# Side-chain replacements in a minibinder against a RidA family protein

The starting design is an 89-residue minibinder that lays two strands, a loop and a helix against a largely helical face of its target, a RidA family protein.

Target sequence: MERRTIASGTEWESAAGYSRAVRVGPHVTISGTTTTDADGEVVAGEAYAQTARAIANVESALAEAGAELADVVRTRMYVTDIEKWEAIGGAHAEAFGEIRPATTMVEVSRLIAPELCVEIEADAIVAGATEDADDTDGCDHDEYSGGSAGEDADGIH

Starting binder: GETKRVEYPFLYEFPNGKRMAVFALVRRAEPDDPNAEEGLVVESVSGPKRSRPSELEDPELGVTLPELVADAQEIISERFRDDVLRLLQ

Modelled complex:
Amino acid sequence: MERRTIASGTEWESAAGYSRAVRVGPHVTISGTTTTDADGEVVAGEAYAQTARAIANVESALAEAGAELADVVRTRMYVTDIEKWEAIGGAHAEAFGEIRPATTMVEVSRLIAPELCVEIEADAIVAGATEDADDTDGCDHDEYSGGSAGEDADGIH
Amino acid sequence: GETKRVEYPFLYEFPNGKRMAVFALVRRAEPDDPNAEEGLVVESVSGPKRSRPSELEDPELGVTLPELVADAQEIISERFRDDVLRLLQ
């Protein structure tokens, strides 16, 4: 399967050996994500707002990998104060209440910055949204055959 | 001078049932603002997907940008006032 990495827009990711997201075929994995603004700065706030911003950042990374929130099958939330589960879980429910991914929430001693109260990682599986559900009749014209072949021939642009 | 602004995130459900995080750009109201008694003004709303800068203009969402800003004004004022005011200090 093809493997793509998605960058966060900096060139020092190789220095720490990580990617913003990794996609292998239909599978997308999003790195741990916190309440950062567009410049990458931590934005202080209460637990709901931090969770909402982290989810927005996850959604942005998913879009760069060709995925949506509806494709998410797994979330993990690392929190510094489990007593805030209603605010954190509330934001998660508002985003994922119809999607219902498999989910974990656990308390950790610390996150990378002391003002952070939540970090979220997510996994997605991109089902063939354009499966052409009725198109098994003539696989030759619609076999994802951009050019002459299936998707892997056209995977890189 | 320039008034301080904050981008405040919240989860929003559109009339078509789609849910996403959105960002309200919020400032303190000035005495001559139409919403001066509310204390806060939402100037705009944006979405999370940078690769789709016009994503909130999709008519399938079922709300126009002015309507979305009005909804955000109510949500911010009723639900998030204290947190937003703290961030604007």
């Amino acid at each position: 399967m093809e493997r793509r990495t998605i960058a966060s827009g900096t060139e020092w990711e190789s220095a720490a050996g990580y990617s913003r997201a990794v996609r292998v075929g239909p599978h997308v994995t999003i790195s741990g994500t916190t309440t950062t603004d567009a410049d990458g700065e931590v934005v202080a706030g209460e637990a709901y707002a931090q969770t909402a911003r982290a989810i927005a950042n996850v959604e942005s990374a998913l879009a760069e990998a060709g995925a949506e929130l509806a494709d998410v099958v797994r979330t993990r939330m690392y929190v510094t104060d489990i007593e805030k589960w209603e605010a954190i879980g509330g934001a998660h429910a508002e985003a994922f209440g119809e999607i219902r991914p498999a989910t974990t929430m656990v308390e950790v001693s610390r996150l990378i910055a002391p003002e952070l109260c939540v970090e979220i990682e997510a996994d997605a599986i991109v089902a063939g949204a354009t499966e052409d559900a009725d198109d098994t009749d003539g696989c030759d014209h619609d076999e994802y055959s951009g050019g002459s072949a299936g998707e892997d021939a056209d995977g890189i642009h | 001078g320039e008034t301080k602004r904050v981008e405040y995130p919240f989860l929003y459900e559109f009339p078509n049932g789609k849910r996403m995080a959105v960002f309200a750009l919020v400032r303190r109201a000035e005495p001559d603002d139409p919403n001066a008694e509310e204390g806060l003004v939402v100037e705009s709303v944006s979405g999370p997907k940078r690769s789709r800068p016009s994503e909130l203009e999709d008519p399938e969402l079922g709300v126009t940008l002015p309507e979305l800003v009005a909804d955000a004004q109510e949500i911010i004022s009723e639900r998030f006032r204290d947190d937003v005011l703290r961030l604007l200090q």

All structures and binding effects described here are predicted by computer, not measured in a laboratory.

On the binder's first strand, Pro9 rests against target Ala49, Ala52 and Arg53, while Leu11 reaches toward target Glu94 and Ala95. On the second, Ala21 and Phe23 cover target Ala56. The loop residues Pro48 and Lys49 meet target Glu59, and the second helix supplies Arg79 and Arg86, which form salt bridges with target Glu94 and Glu46.

Each mutant is compared with the parent sequence, meaning the best binder so far.

## Leu11→Val and Ser51→Arg

This mutant scores above the starting design. The shorter Val11 gives up target Ala52 and Ala91 but retains Glu94, Ala95 and a backbone hydrogen bond to Tyr48. In the loop, Ser51 only grazed target Ala63, whereas Arg51 hydrogen-bonds to target Asn57, despite the positive Arg53 nearby. That bond may help, although binder Lys49 loses its salt bridge. Both replacements enter the parent sequence.

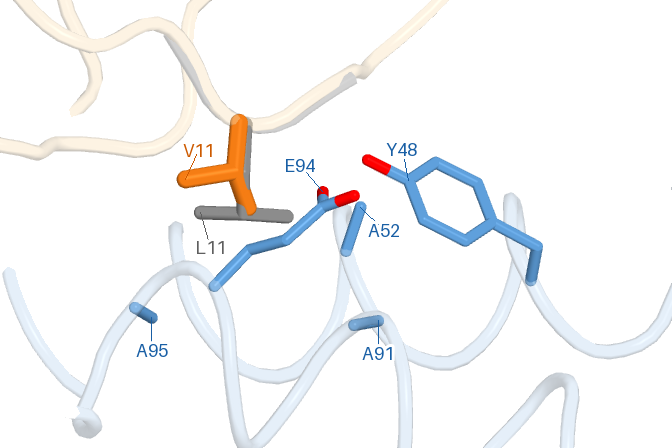
Leu11→Val near target Tyr48, Glu94 and Ala95, with the old side chain gray, the new one orange and target residues blue. These views use one predicted model apiece and draw its polar contacts as dashes; a bond that most other predictions lack is treated as absent in the text.

## Val11→His and Phe23→Gln

The pair scores far below the parent sequence, and no reliable binding pose emerges. Val11 lay against target Glu94 and Ala95, and Phe23 against Arg53 and Ala56. Polar replacements plausibly cover these methyl groups and side-chain stems less well.

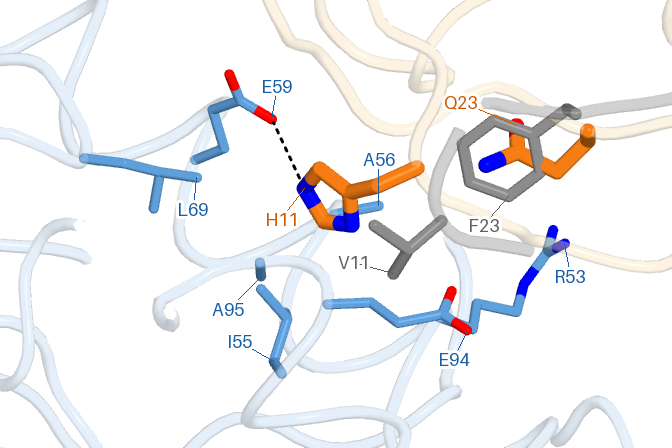
Val11→His and Phe23→Gln among target Arg53, Ala56, Glu94 and Ala95.

## Phe10→Leu and Asp83→Glu

By the score, this mutant is greatly inferior, and its placement is uncertain. The replacements remove a first-strand ring that touched target Tyr48 and lengthen a helix acid already close to target Glu46. Either could be responsible.

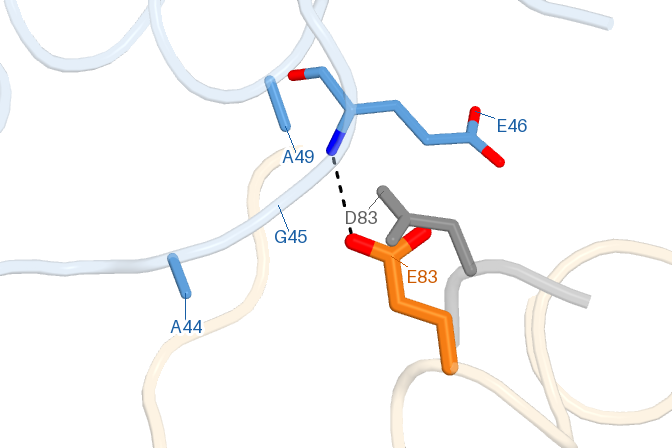
Asp83→Glu beside target Ala44, Gly45 and Glu46.

## Met20→His and Arg86→Lys

Together these are superior to the parent sequence by the score. On the second strand, Met20 hardly reached target Glu59, but His20 lies against it and forms a hydrogen bond. Lys86 preserves the salt bridge to target Glu46. Giving the carboxylate of Glu59 a polar partner is the likelier explanation, though it is not tested alone. Both replacements are carried forward.

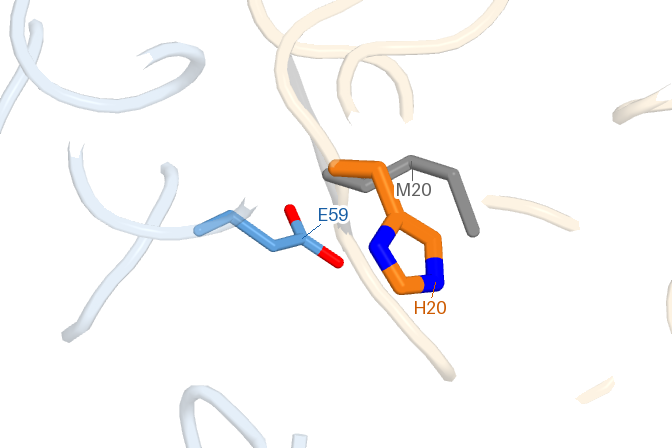
Met20→His next to target Glu59.

## Arg19→Tyr and Pro48→Glu

This combination scores far below the parent sequence, with no dependable pose. Arg19 donated a hydrogen bond to the backbone of target Glu94, and Pro48 sat against target Ala56 and Glu59. Tyrosine may not reproduce that bond, and a glutamate could be repelled by Glu59.

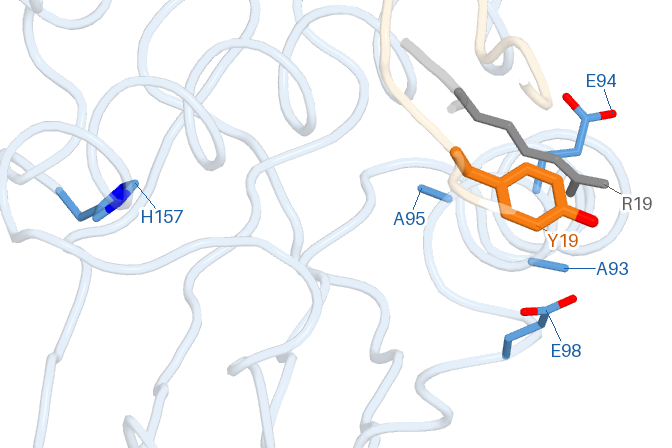
Arg19→Tyr near target Ala93, Glu94, Ala95 and Glu98.

## Phe10→Leu and Glu13→Pro

The mutant is much inferior by the score. Leu10, like Phe10, only brushes target Tyr48, and position 13 has no lasting target contact in either form. A few contacts even appear elsewhere, so the interface does not explain the drop. Proline lacks a backbone NH and may disturb the binder's first strand.

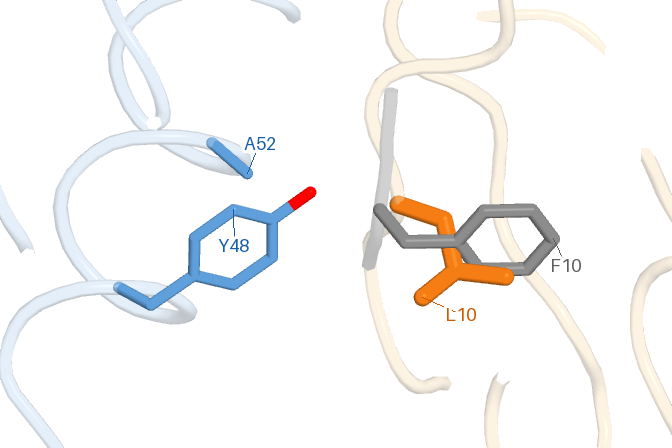
Phe10→Leu beside target Tyr48 and Ala52.

## Phe10→Lys and Arg19→His

These replacements score well below the parent sequence, a large drop that leaves the pose unresolved. Lysine puts a charge where Phe10 skimmed target Tyr48 and Ala52. Histidine may be too short for Arg19's hydrogen bond to the backbone of target Glu94.

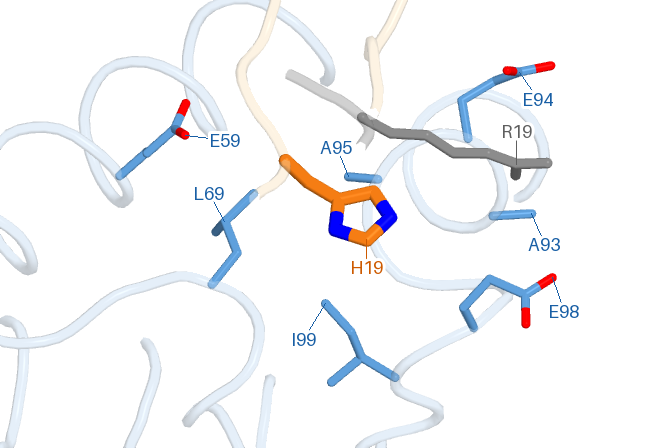
Arg19→His near target Ala93, Glu94 and Glu98.

## Arg51→Gly and Asp83→Glu

This mutant scores below the parent sequence. Its pose shifts, Gly51 cannot supply the hydrogen bond to target Asn57, and binder Lys49 loses its contacts with target Glu59 and Ser60. Glu83 hydrogen-bonds to the backbone of target Glu46, but any benefit seems outweighed by a looser loop.

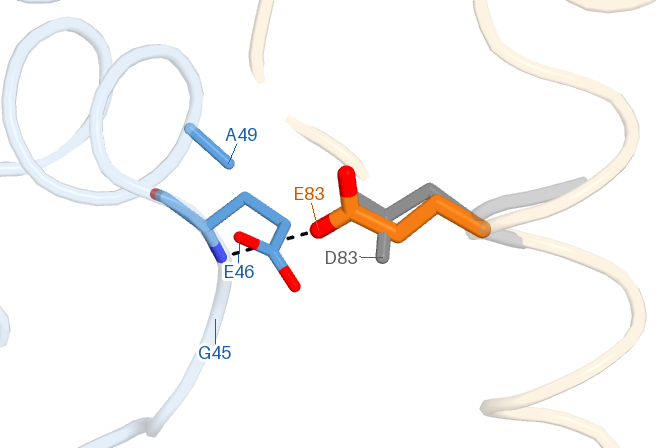
Asp83→Glu near target Gly45, Glu46 and Ala49, with the old binder laid onto the new pose.

## Lys49→Glu and Lys86→His

By the score, the pair is inferior. Glu49 retains the loop's backbone hydrogen bond to target Ser60 but brings a negative charge close to target Glu59. His86 loses the salt bridge to target Glu46. Both probably weaken the match to this acidic surface.

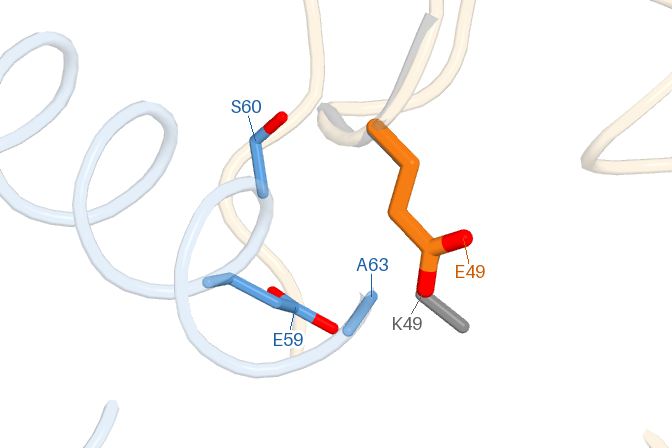
Lys49→Glu beside target Glu59, Ser60 and Ala63.

## Pro9→Leu and Arg19→Asn

The result scores far below the parent sequence and cannot be placed on the target with confidence. Proline's compact ring fitted against target Ala49, Ala52 and Arg53, where leucine may fit poorly. Asn19 probably falls short of the target's Glu94 backbone.

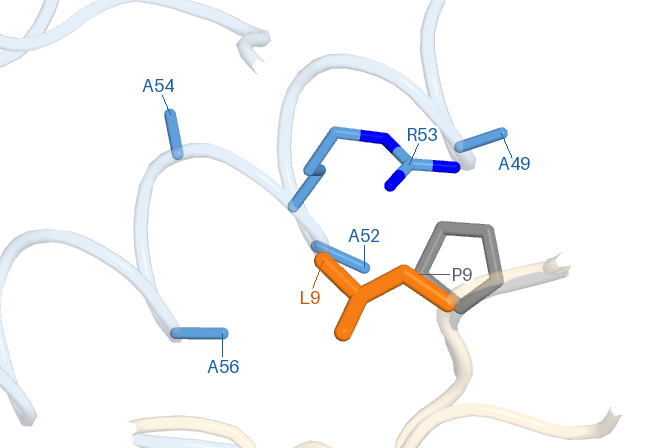
Pro9→Leu near target Ala49, Ala52 and Arg53, with the mutant laid onto the parent's pose.

## Val11→Phe and Asp83→Glu

This mutant is inferior by a wide margin in the score. Phe11 keeps valine's contacts and adds target Ala52, Ile55 and Ala91, while Glu83 bonds to the backbone of target Glu46. Only binder His20's packing against target Glu59 is lost, which hardly explains the drop. More contacts need not mean stronger predicted binding.

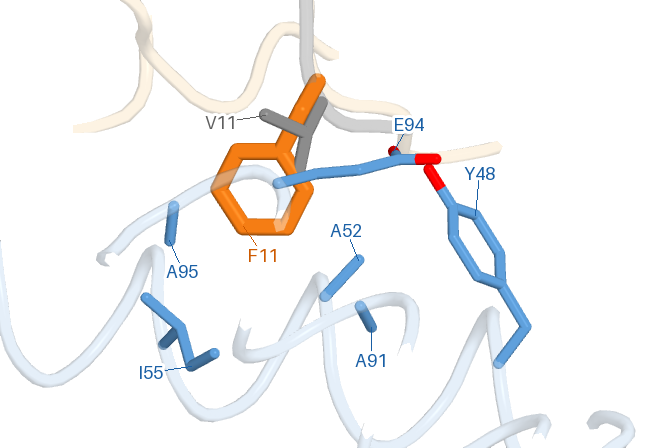
Val11→Phe among target Tyr48, Ala52, Ile55 and Ala91.

## Glu13→Leu and Arg51→Tyr

The two score far below the parent sequence. Position 13 still makes no steady target contact. Tyr51 trades the hydrogen bond to target Asn57 for glancing contact with Ser60, Ala63 and Glu64, and binder Lys49 lets go of target Glu59 and Ser60. The loop may depend on arginine as an anchor.

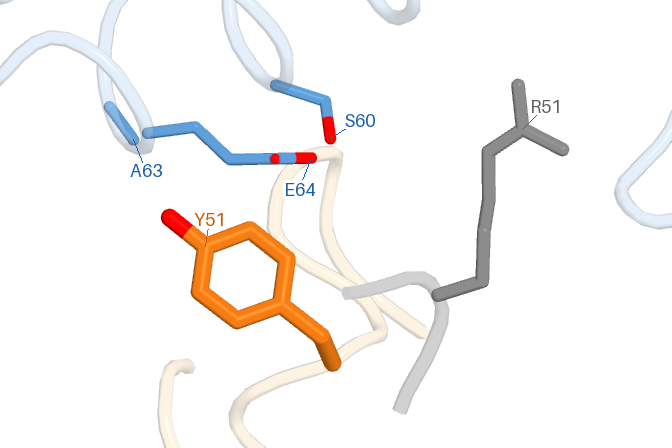
Arg51→Tyr near target Ser60, Ala63 and Glu64, with the old binder laid onto the new pose.

## Val11→Phe and Pro48→Val

By the score, this combination is greatly inferior. Phe11 reaches target Ala52 and Ile55 but loses the backbone hydrogen bond to Tyr48. Val48 gains a backbone bond to target Ser60, while binder Lys49 loses its own and its contact with target Glu59. The bulky ring or the more flexible loop could be the cause.

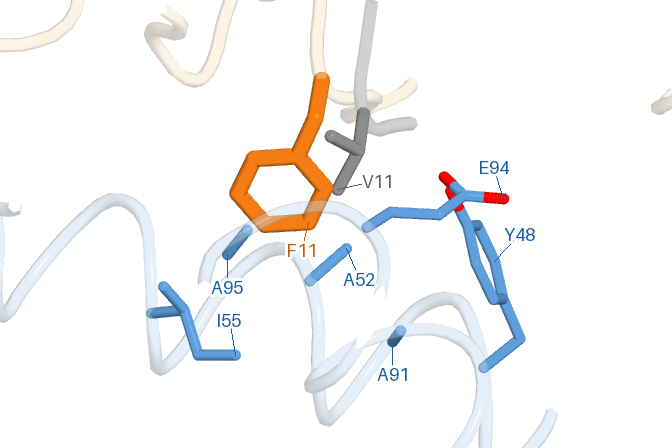
Val11→Phe among target Tyr48, Ile55, Glu94 and Ala95.

## Val11→Arg and Arg79→Tyr

This mutant scores far below the parent sequence and yields no trustworthy pose. Arg11 brings a long, charged chain to valine's largely nonpolar site by target Ala95. On the binder's helix, tyrosine cannot form Arg79's salt bridge with target Glu94. Either change could be costly.

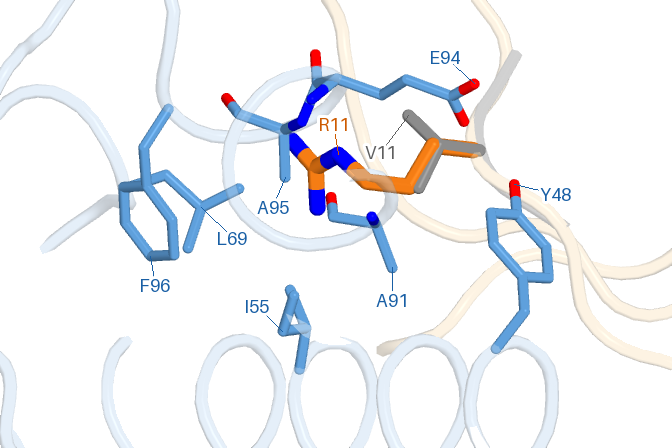
Val11→Arg near target Tyr48, Glu94 and Ala95, with the mutant laid onto the parent's pose.

## Arg51→Lys and Phe80→Met

Here the score is much inferior to that of the parent sequence. Met80 still contacts target Tyr48, though without an aromatic ring. Lys51 makes no steady contact, binder Arg50 takes over the bond to target Asn57, and binder Lys49 loses target Glu59 and Ser60. Positive charge alone seems insufficient to hold the loop's arrangement.

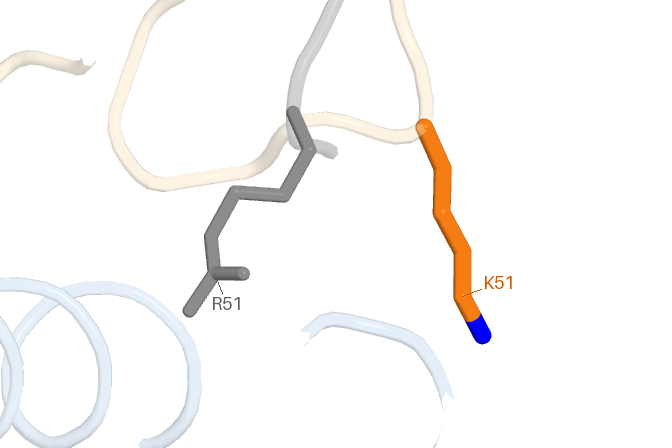
Arg51→Lys with the old binder laid onto the new pose and no target residue close enough to draw.

## Val11→Thr and Asp83→Asn

The pair scores far below the parent sequence. Thr11 loses target Ala95 and the backbone bond to Tyr48, and the pose shifts. Asn83 still touches target Glu46, now without charge repulsion. Since threonine resembles valine in shape, its hydroxyl may be what suits this site poorly.

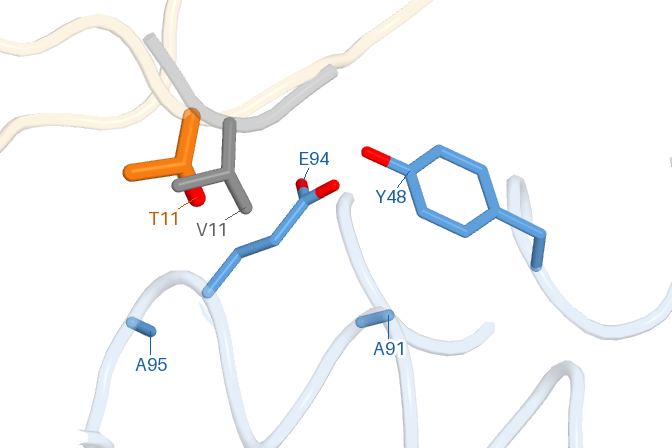
Val11→Thr beside target Tyr48, Glu94 and Ala95.

## Pro9→Ser and Lys86→Arg

This mutant is greatly inferior by the score. It adopts a different pose, with Ser9 leaving target Ala49, Ala52 and Arg53 to hydrogen-bond with the loop backbone at Ala44 and Glu46. Arg86 loses the salt bridge to target Glu46. Arginine formed that bridge in earlier designs, so removing proline is the likelier cause.

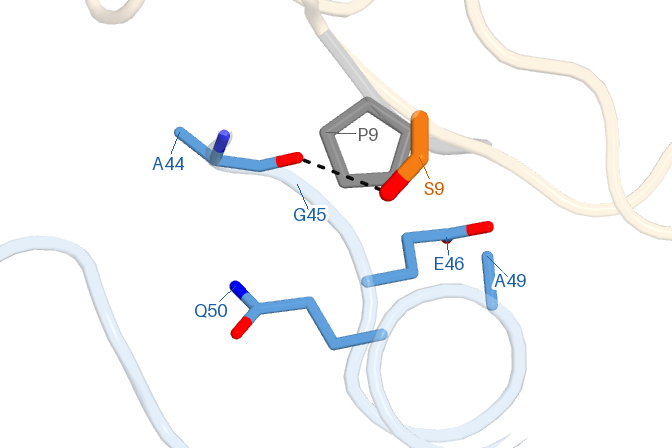
Pro9→Ser near target Ala44, Glu46 and Ala49, with the old binder laid onto the new pose.

## The resulting design and what the target favors

The best design carries Leu11→Val, Met20→His, Ser51→Arg and Arg86→Lys. It scores above the starting design, and its interface is predicted with confidence.

Final binder: GETKRVEYPFVYEFPNGKRHAVFALVRRAEPDDPNAEEGLVVESVSGPKRRRPSELEDPELGVTLPELVADAQEIISERFRDDVLKLLQ

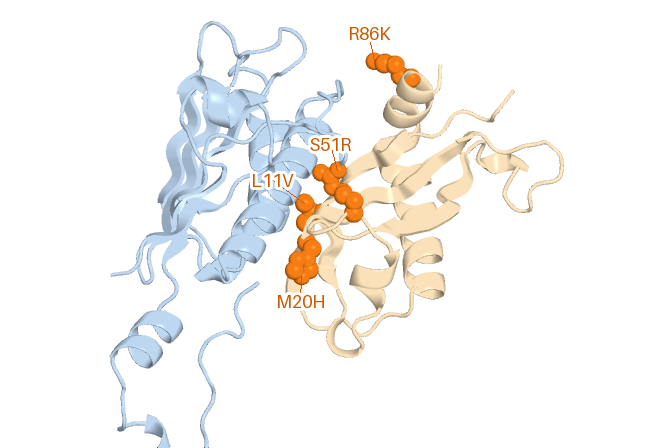
The whole final complex, with the target pale blue, the binder pale orange and side chains that differ from the start as orange spheres.

Because replacements came in pairs, preferences at single positions remain inferences. The predictions favor nonpolar cover for the target's alanine-rich helices: binder Pro9 against Ala49 and Ala52, compact Val11 against Ala95, and Ala21, Phe23 and Pro48 around Ala56. Binder Phe80 adds a ring against target Tyr48.

Around this core, they favor positive charges and hydrogen-bond donors. Binder Arg19 and Arg79 engage target Glu94, His20 and Lys49 meet Glu59, Arg51 reaches Asn57, and Lys86 pairs with Glu46.

The predictions argue against aromatic or polar side chains at binder position 11, acids facing target Glu59, and giving up the binder's prolines at 9 and 48 or its arginines at 19 and 51. Extra contacts appear to be worth little when they displace those that hold the strands and loop in position.